Biochemist: How does an antibody grip a mostly helical surface where greasy side chains lie among charged ones? That is the problem posed by our target, a Helicobacter protein labelled only "Genome", possibly a single domain of it.

The target sequence: MPPVFKLDRSYMEFSAILEDGTQQNFRFYDLSDFQSKRLFELSANQGLQGASARMQLEYETIESNLICLNEDAQKAQEYKQEFLNIMQENGKTMDFVSFVQEELAALRAQKKPNLKRS

The starting antibody Fv: VH: QVQLVQSGAEVKKPGASVKVSCKASGYTFTSYFINWVRQATGQGLEWMGGMWPKFDKAGYAQKFQGRVTMTTNTAISTAYMELSSLRSEDTAVYYCVRRPPPLGSLGADDDDDPWGQGTLVTVSS VL: QSVLTQPPSASGTPGQRVTISCSGSSSNIGYGGVSWYQQLPGTAPKLLIYSNKFRASGVPDRFSGSKSGTSASLAIGGLQSEDEADYYCAASGGLGAASLVFGGGTRLTVL

Here is the predicted structure of the unmutated complex.
């Protein structure tokens, strides 16, 4: 079989129970090179004065990289927004960021080839 | 194998400048940040700034804004940190350290942060 | 003062478990990834933990890290004499931030 070149970004998937008691599945994509560059440019030369703009871009990046995997596109969008609203209302945004960071790091660790010994 | 080799110790007078080099080998130089961290004798680690060679972009700790310049020469995989208007409290060991960029950077390893051996800069009258 | 707060010293006897705390804020530990570095006397620091809880290449299982809210912790189980060193926590200044802030360091003594 010919090898397949994968064009898509890495992602992790998770489930959450929403207010109506249903469990929905979500996907969070890793940052793109473009997103990474924008965050670096904003933070590297901003000092404390750029902190508000950086936090806004961080939230926009989180929102942009999250999708709900429900088959109905309208319901998927509604569940995504409900998840984000509940996360913010319940003060869970930092916990979610840590969760995503750790899951993506775990996936990268599983995929790394063995490195040559130094 | 990844190595960061720094230039040798320097003795400077107050008001002078110092430029420390950090030659990288064993990896794709443009795929990682280079950070500069200093440590005064018996003191803790202090971040001075970082440089992303891929985009020729540097960011500096506010304490050093206006006194520090971080550059690279990608043709020889070398990073530089220049600190001007030196004072006695700038006496420290200066380290370069390779850091992975933010999440999502392709091909970067985040399970290792190699450090240079350190460069002692002594500022005395 | 360092941006992140660590106890200045810690101690334990061989075989014990020791923890070192690191306290910060939402602008660093809260939204940023936490790293831990070991510095043996007369040497450059060495990465132990990255992304809150993952061990760097070659680091023994007895080292572990955790993060909760704006605080982080390094645990060293099965303490050995070779673990006597200075330990620093560090955090990025947010998601994707280039900045890195350090704790003041903890000197660990093995009695």

Structural biologist: Burying hydrocarbon generally helps, but polar groups that lose water need new partners. All structures and binding outcomes here are computed, and none has been measured. HC and LC mark the antibody's heavy and light chains, each numbered sequentially.

Biochemist: What happens to binding in the HC L103W variant?

Structural biologist: It likely stays put, so the start remains the running best. HC Leu103 touches target Leu31 and Gln101. Tryptophan also reaches target Phe28, Val100 and Leu104, but LC Tyr31 loses its backbone hydrogen bond to target Gln101. Gains and losses may cancel.

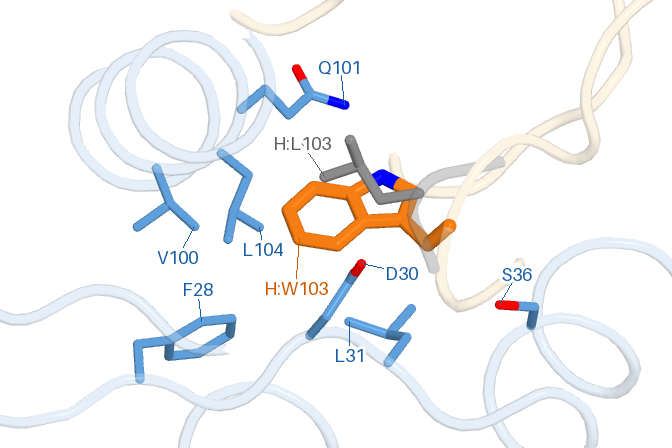
HC L103W, with the old side chain gray, the new one orange, and target residues including Phe28, Leu31 and Gln101 blue. Each close-up shows one of several predicted models, with close polar atoms joined by dashes; the description keeps to bonds found in a majority of the models.

Biochemist: Does HC G104R + LC L95I cost us anything in binding?

Structural biologist: No, it is predicted to gain binding and becomes the running best. HC Gly104 hardly meets the target, whereas arginine forms a salt bridge with target Asp33 and hydrogen bonds to Ser36 and the Leu31 backbone. LC Ile95 keeps leucine's contacts with target Glu58 and adds the hydrophobic Leu39, Ile62 and Val97. Both look useful, but this variant cannot divide the credit.

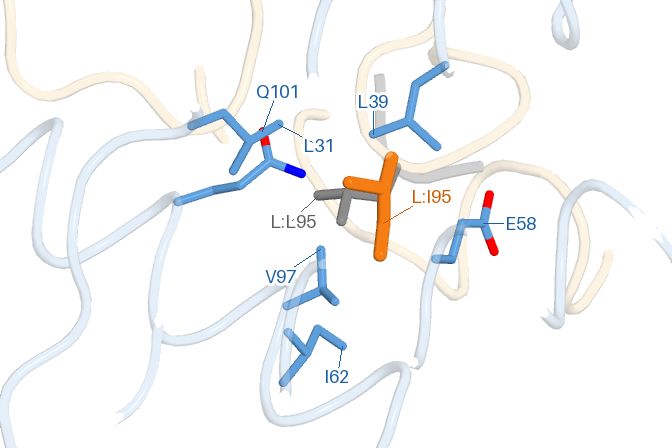
LC L95I beside target Leu39, Glu58, Ile62 and Val97.

Biochemist: Any binding benefit from HC L103W on this background?

Structural biologist: None. It's a predicted liability. HC Leu103 already rests against target Leu31, Val97, Val100 and Gln101. Tryptophan adds target Phe28 and Asp30, but hydrogen bonds from HC Arg104 to target Ser36 and HC Ser105 to target Asp30 disappear. The large ring may disturb its loop neighbours.

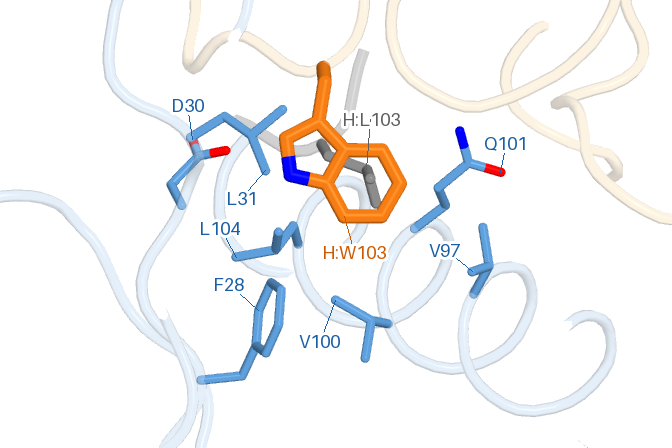
HC L103W among target Phe28, Asp30, Leu31 and Val100.

Biochemist: Would the HC R104G variant outcompete the running best?

Structural biologist: No, it is expected to lose. Restoring glycine removes the salt bridge to target Asp33 and the hydrogen bonds to target Leu31 and Ser36. Since LC Ile95 stays, this isolates a contribution from the arginine.

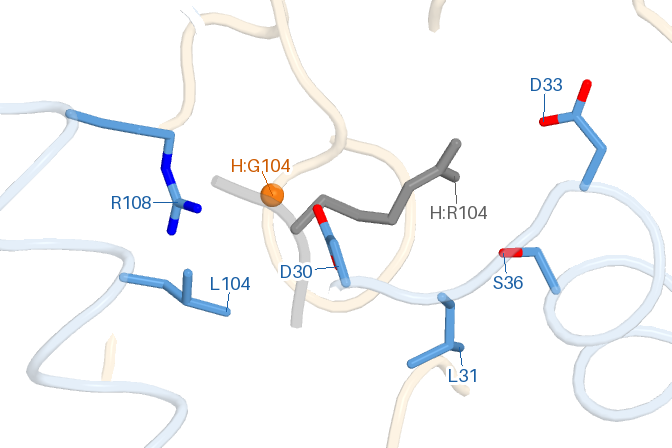
HC R104G near target Leu31, Asp33 and Ser36.

Biochemist: Would LC G30N make a stronger or a weaker candidate?

Structural biologist: Weaker, by prediction. LC Gly30 only grazes target Met94 and Asp95. Asparagine settles against that methionine, but neighbouring LC Tyr31 loses its backbone hydrogen bond to target Gln101. Glycine's flexibility may help this loop sit properly.

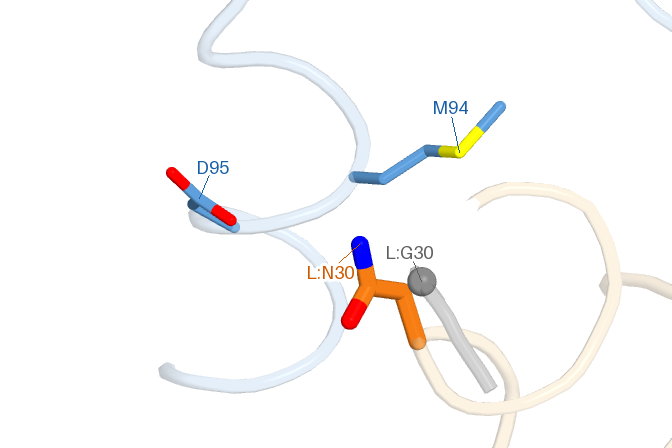
LC G30N beside target Met94 and Asp95.

Biochemist: What happens to binding with HC K54L?

Structural biologist: It likely goes down. HC Lys54 pairs with the negative charge of target Asp33, while leucine finds no lasting contact. HC Arg104 also loses its bridge to that aspartate, suggesting that these interactions support each other.

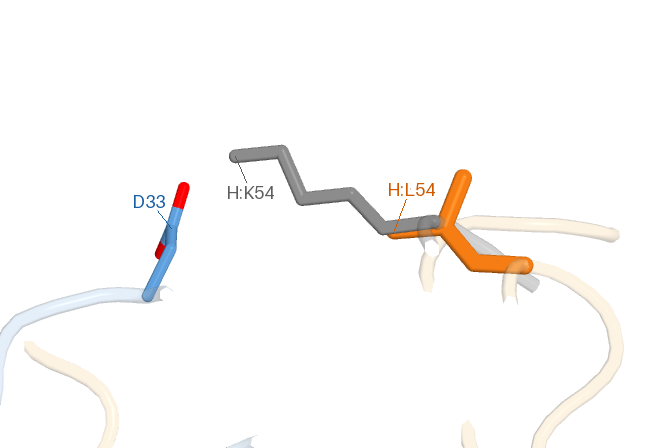
HC K54L with target Asp33.

Biochemist: Does LC Y31P cost us anything?

Structural biologist: Yes, predicted binding falls. LC Tyr31 lies against target Glu58, Met94 and Val97 and hydrogen bonds to Glu58, Ser98 and Gln101. Proline retains only the target Met94 contact and the backbone bond to Gln101. Its small ring probably cannot replace tyrosine's reach or hydrogen-bond donors.

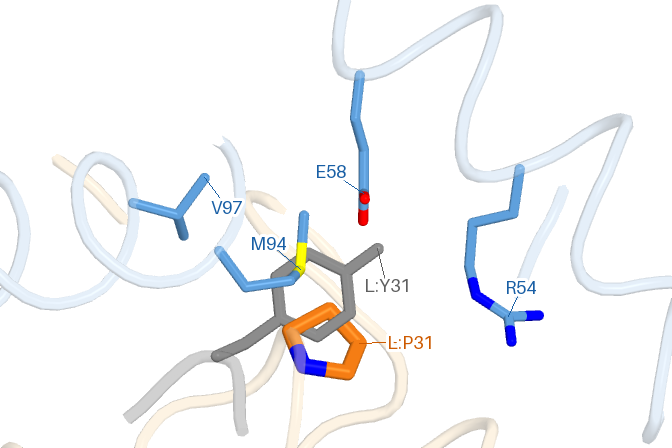
LC Y31P near target Glu58, Met94 and Val97.

Biochemist: Any binding benefit from HC W52Y?

Structural biologist: Yes, a predicted benefit, and the change joins the running best. Both rings lie against target Ser36, Lys37 and Phe40, so the contacts don't explain the gain.

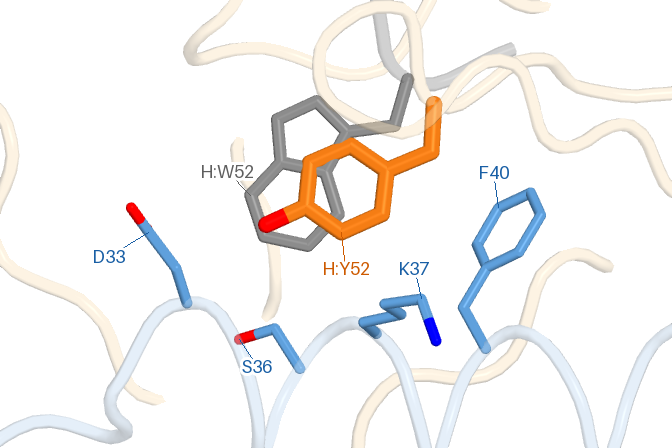
HC W52Y beside target Ser36, Lys37 and Phe40.

Biochemist: Would LC G30N + LC N52G outcompete the running best?

Structural biologist: No, the prediction has it losing. LC Asn30 gains a backbone hydrogen bond to target Ser98, but removing the LC Asn52 side chain sacrifices hydrogen bonds to target Ser98 and Glu102. LC G30N is unfavorable alone on the earlier background, so the new glycine cannot be assigned all the blame.

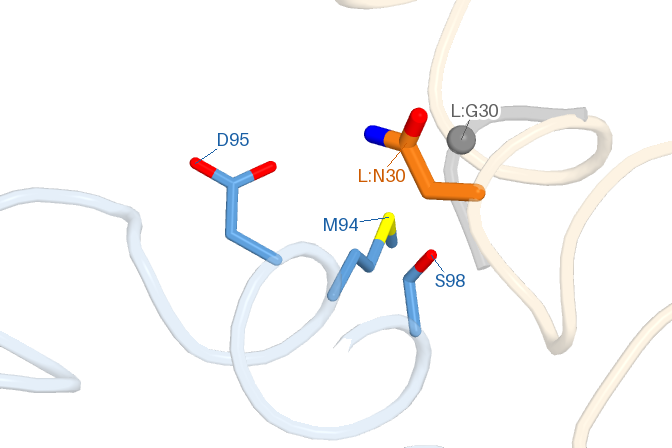
LC G30N near target Met94, Asp95 and Ser98.

Biochemist: Would HC R104L be a stronger or a weaker candidate?

Structural biologist: Far weaker, as modelled. Leucine touches target Asp30 and Leu104 but cannot replace arginine's salt bridge to target Asp33. The antibody shifts, and HC Tyr52 leaves target Ser36 and Lys37. Taken with the glycine result, this suggests that the long, charged side chain helps position the binder.

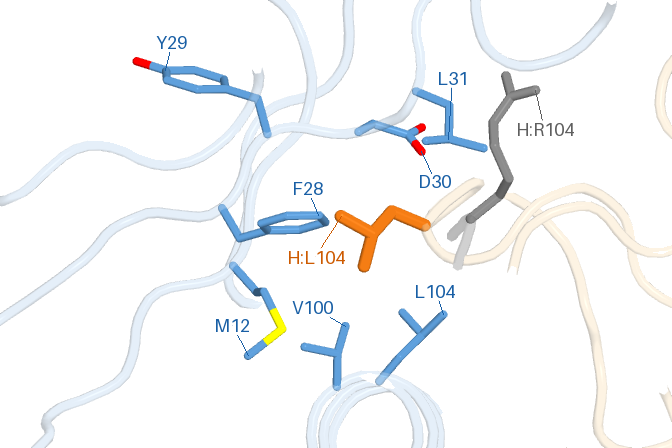
HC R104L among target Asp30, Leu31 and Leu104.

Biochemist: What happens to binding with LC F54L + LC I95F?

Structural biologist: It likely drops sharply. LC Leu54 keeps target Ala105 and Ala106 but loses the ring's contact with Glu102. LC Phe95 reaches beyond isoleucine, to target residues including Phe28, Leu31 and Val100, yet HC Tyr52 loses target Ser36 and Lys37. The added bulk may unseat the heavy chain, though neither change is isolated.

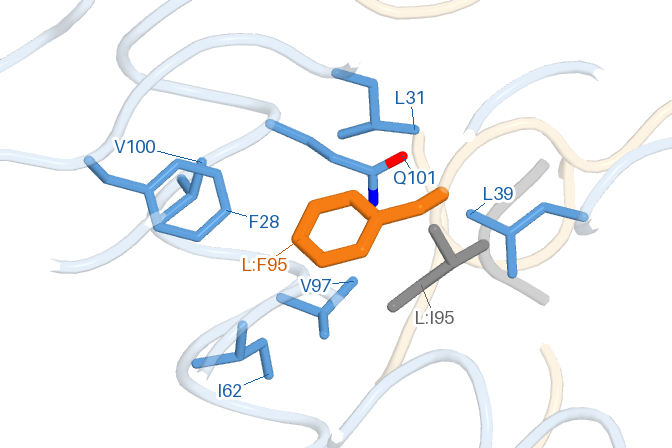
LC I95F among target Phe28, Leu31, Leu39 and Val97.

Biochemist: Does HC Y52F + LC I95L cost us anything?

Structural biologist: Yes, a great deal of predicted binding. Without the hydroxyl, HC Phe52 keeps target Phe40 but loses Ser36 and Lys37. LC Leu95 loses target Leu39, and HC Arg104 comes away from target Leu31. Either change could be responsible.

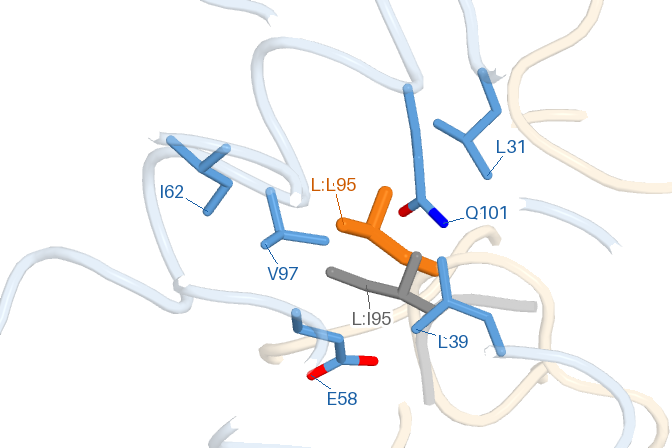
LC I95L, from the paired change, near target Leu39, Glu58 and Val97.

Biochemist: Any binding benefit from LC I95L alone?

Structural biologist: None; it's a computed liability. Leucine meets target Leu39, Glu58 and Val97 just as isoleucine does, but LC Tyr31 loses backbone hydrogen bonds to target Ser98 and Gln101. Isoleucine's branching may suit the surrounding loops better. The steeper fall in the paired variant suggests that the HC Tyr52 hydroxyl matters too.

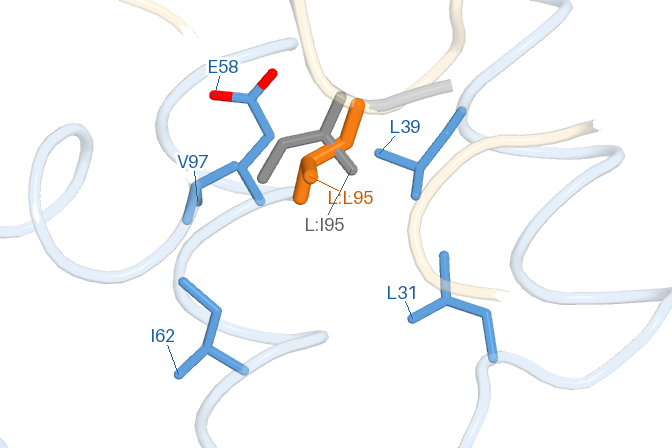
LC I95L beside target Leu39, Glu58, Ile62 and Val97.

Biochemist: Would HC Y52N + LC G96V outcompete the running best?

Structural biologist: No, it is expected to lose badly. In the running best, HC Tyr52 leans on target Phe40, and LC Gly96 bonds to that residue backbone to backbone. Removing a ring and adding a branched side chain might spoil this arrangement, but the variant cannot be placed reliably on the target, so its contacts are unknown.

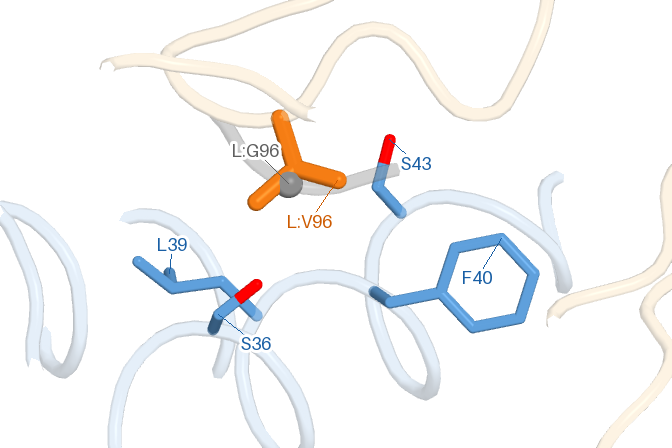
LC G96V with target Ser36, Leu39, Phe40 and Ser43.

Biochemist: Would HC F33N + LC K53R be stronger or weaker?

Structural biologist: Weaker, the prediction suggests. HC Phe33 sits against target Phe40, which asparagine scarcely reaches. LC Arg53 preserves lysine's salt bridge to target Glu102. The lost aromatic contact is the likelier cause, but the changes are not separated.

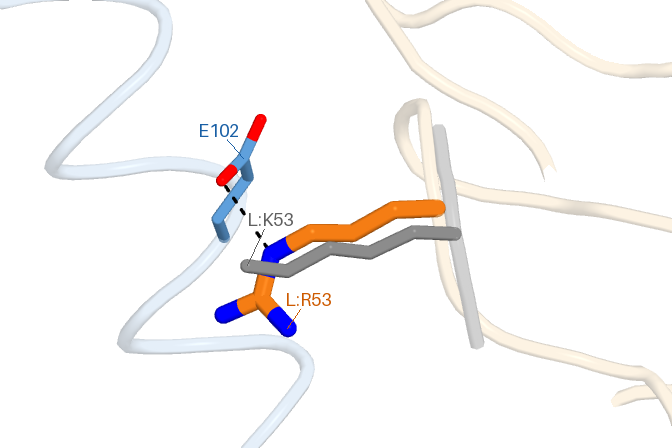
LC K53R with target Glu102.

Biochemist: What happens to binding with HC S105D + LC G96F?

Structural biologist: It likely falls a long way. HC Asp105 keeps serine's backbone hydrogen bond to target Asp30 but brings like charges close. LC Phe96 trades glycine's backbone bond to target Phe40 for contact with Leu31, Leu39, Glu58 and Thr61, while HC Leu103 loses its backbone bond to target Leu31. Repulsion, crowding or both could be at work.

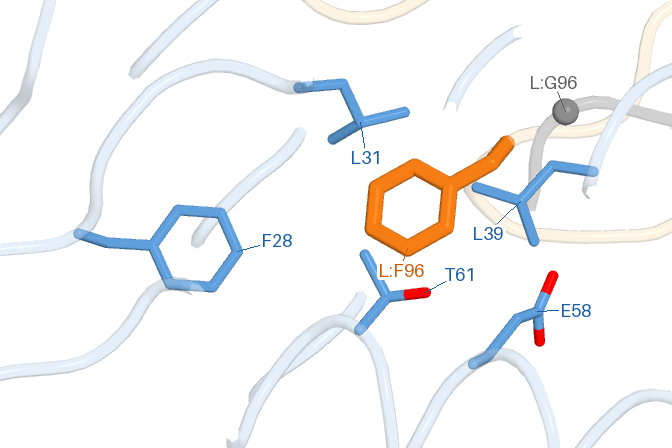
LC G96F among target Leu31, Leu39, Glu58 and Thr61.

Biochemist: Which design comes out best overall?

Structural biologist: The one carrying HC W52Y + HC G104R + LC L95I. It is predicted to bind far better than the start, with moderate confidence in the modelled interface.

Its sequence: VH: QVQLVQSGAEVKKPGASVKVSCKASGYTFTSYFINWVRQATGQGLEWMGGMYPKFDKAGYAQKFQGRVTMTTNTAISTAYMELSSLRSEDTAVYYCVRRPPPLRSLGADDDDDPWGQGTLVTVSS VL: QSVLTQPPSASGTPGQRVTISCSGSSSNIGYGGVSWYQQLPGTAPKLLIYSNKFRASGVPDRFSGSKSGTSASLAIGGLQSEDEADYYCAASGGIGAASLVFGGGTRLTVL

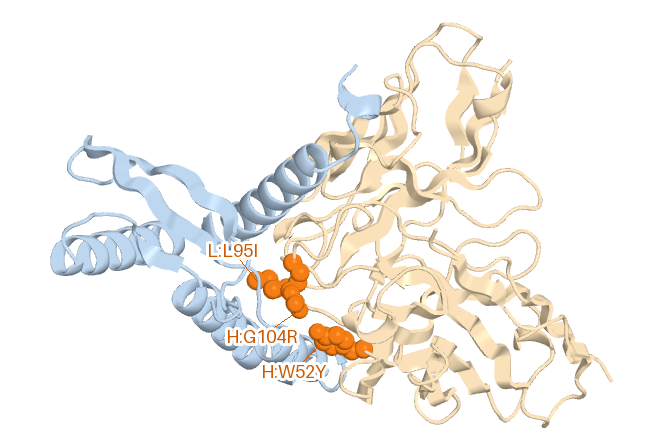
The whole final complex, with the target pale blue, the binder pale orange, and HC Tyr52, HC Arg104 and LC Ile95 as orange spheres.

Biochemist: What does this target want from a binder?

Structural biologist: The predictions favor positive side chains at HC 54 and HC 104, facing target Asp33. They favor aromatic rings around target Phe40, particularly HC Tyr52 and probably HC Phe33. Around target Val97, they prefer medium-sized hydrophobes, HC Leu103 and LC Ile95, alongside LC Tyr31 with its ring and hydrogen bonds.

The best model also pairs LC Lys53 with target Glu102, HC Lys57 with target Glu41, and HC Asp110 and Asp111 with target Arg108 and Lys112, although no variant isolates those bridges.

The predictions discourage stripping charge from beside target Asp33, putting proline at LC 31, or replacing LC Gly30 with asparagine. Tryptophan at HC 103 brings no gain, and paired changes cast doubt on added bulk at LC 95 and LC 96. Here, a larger side chain that touches more of the target often comes with lost contacts elsewhere.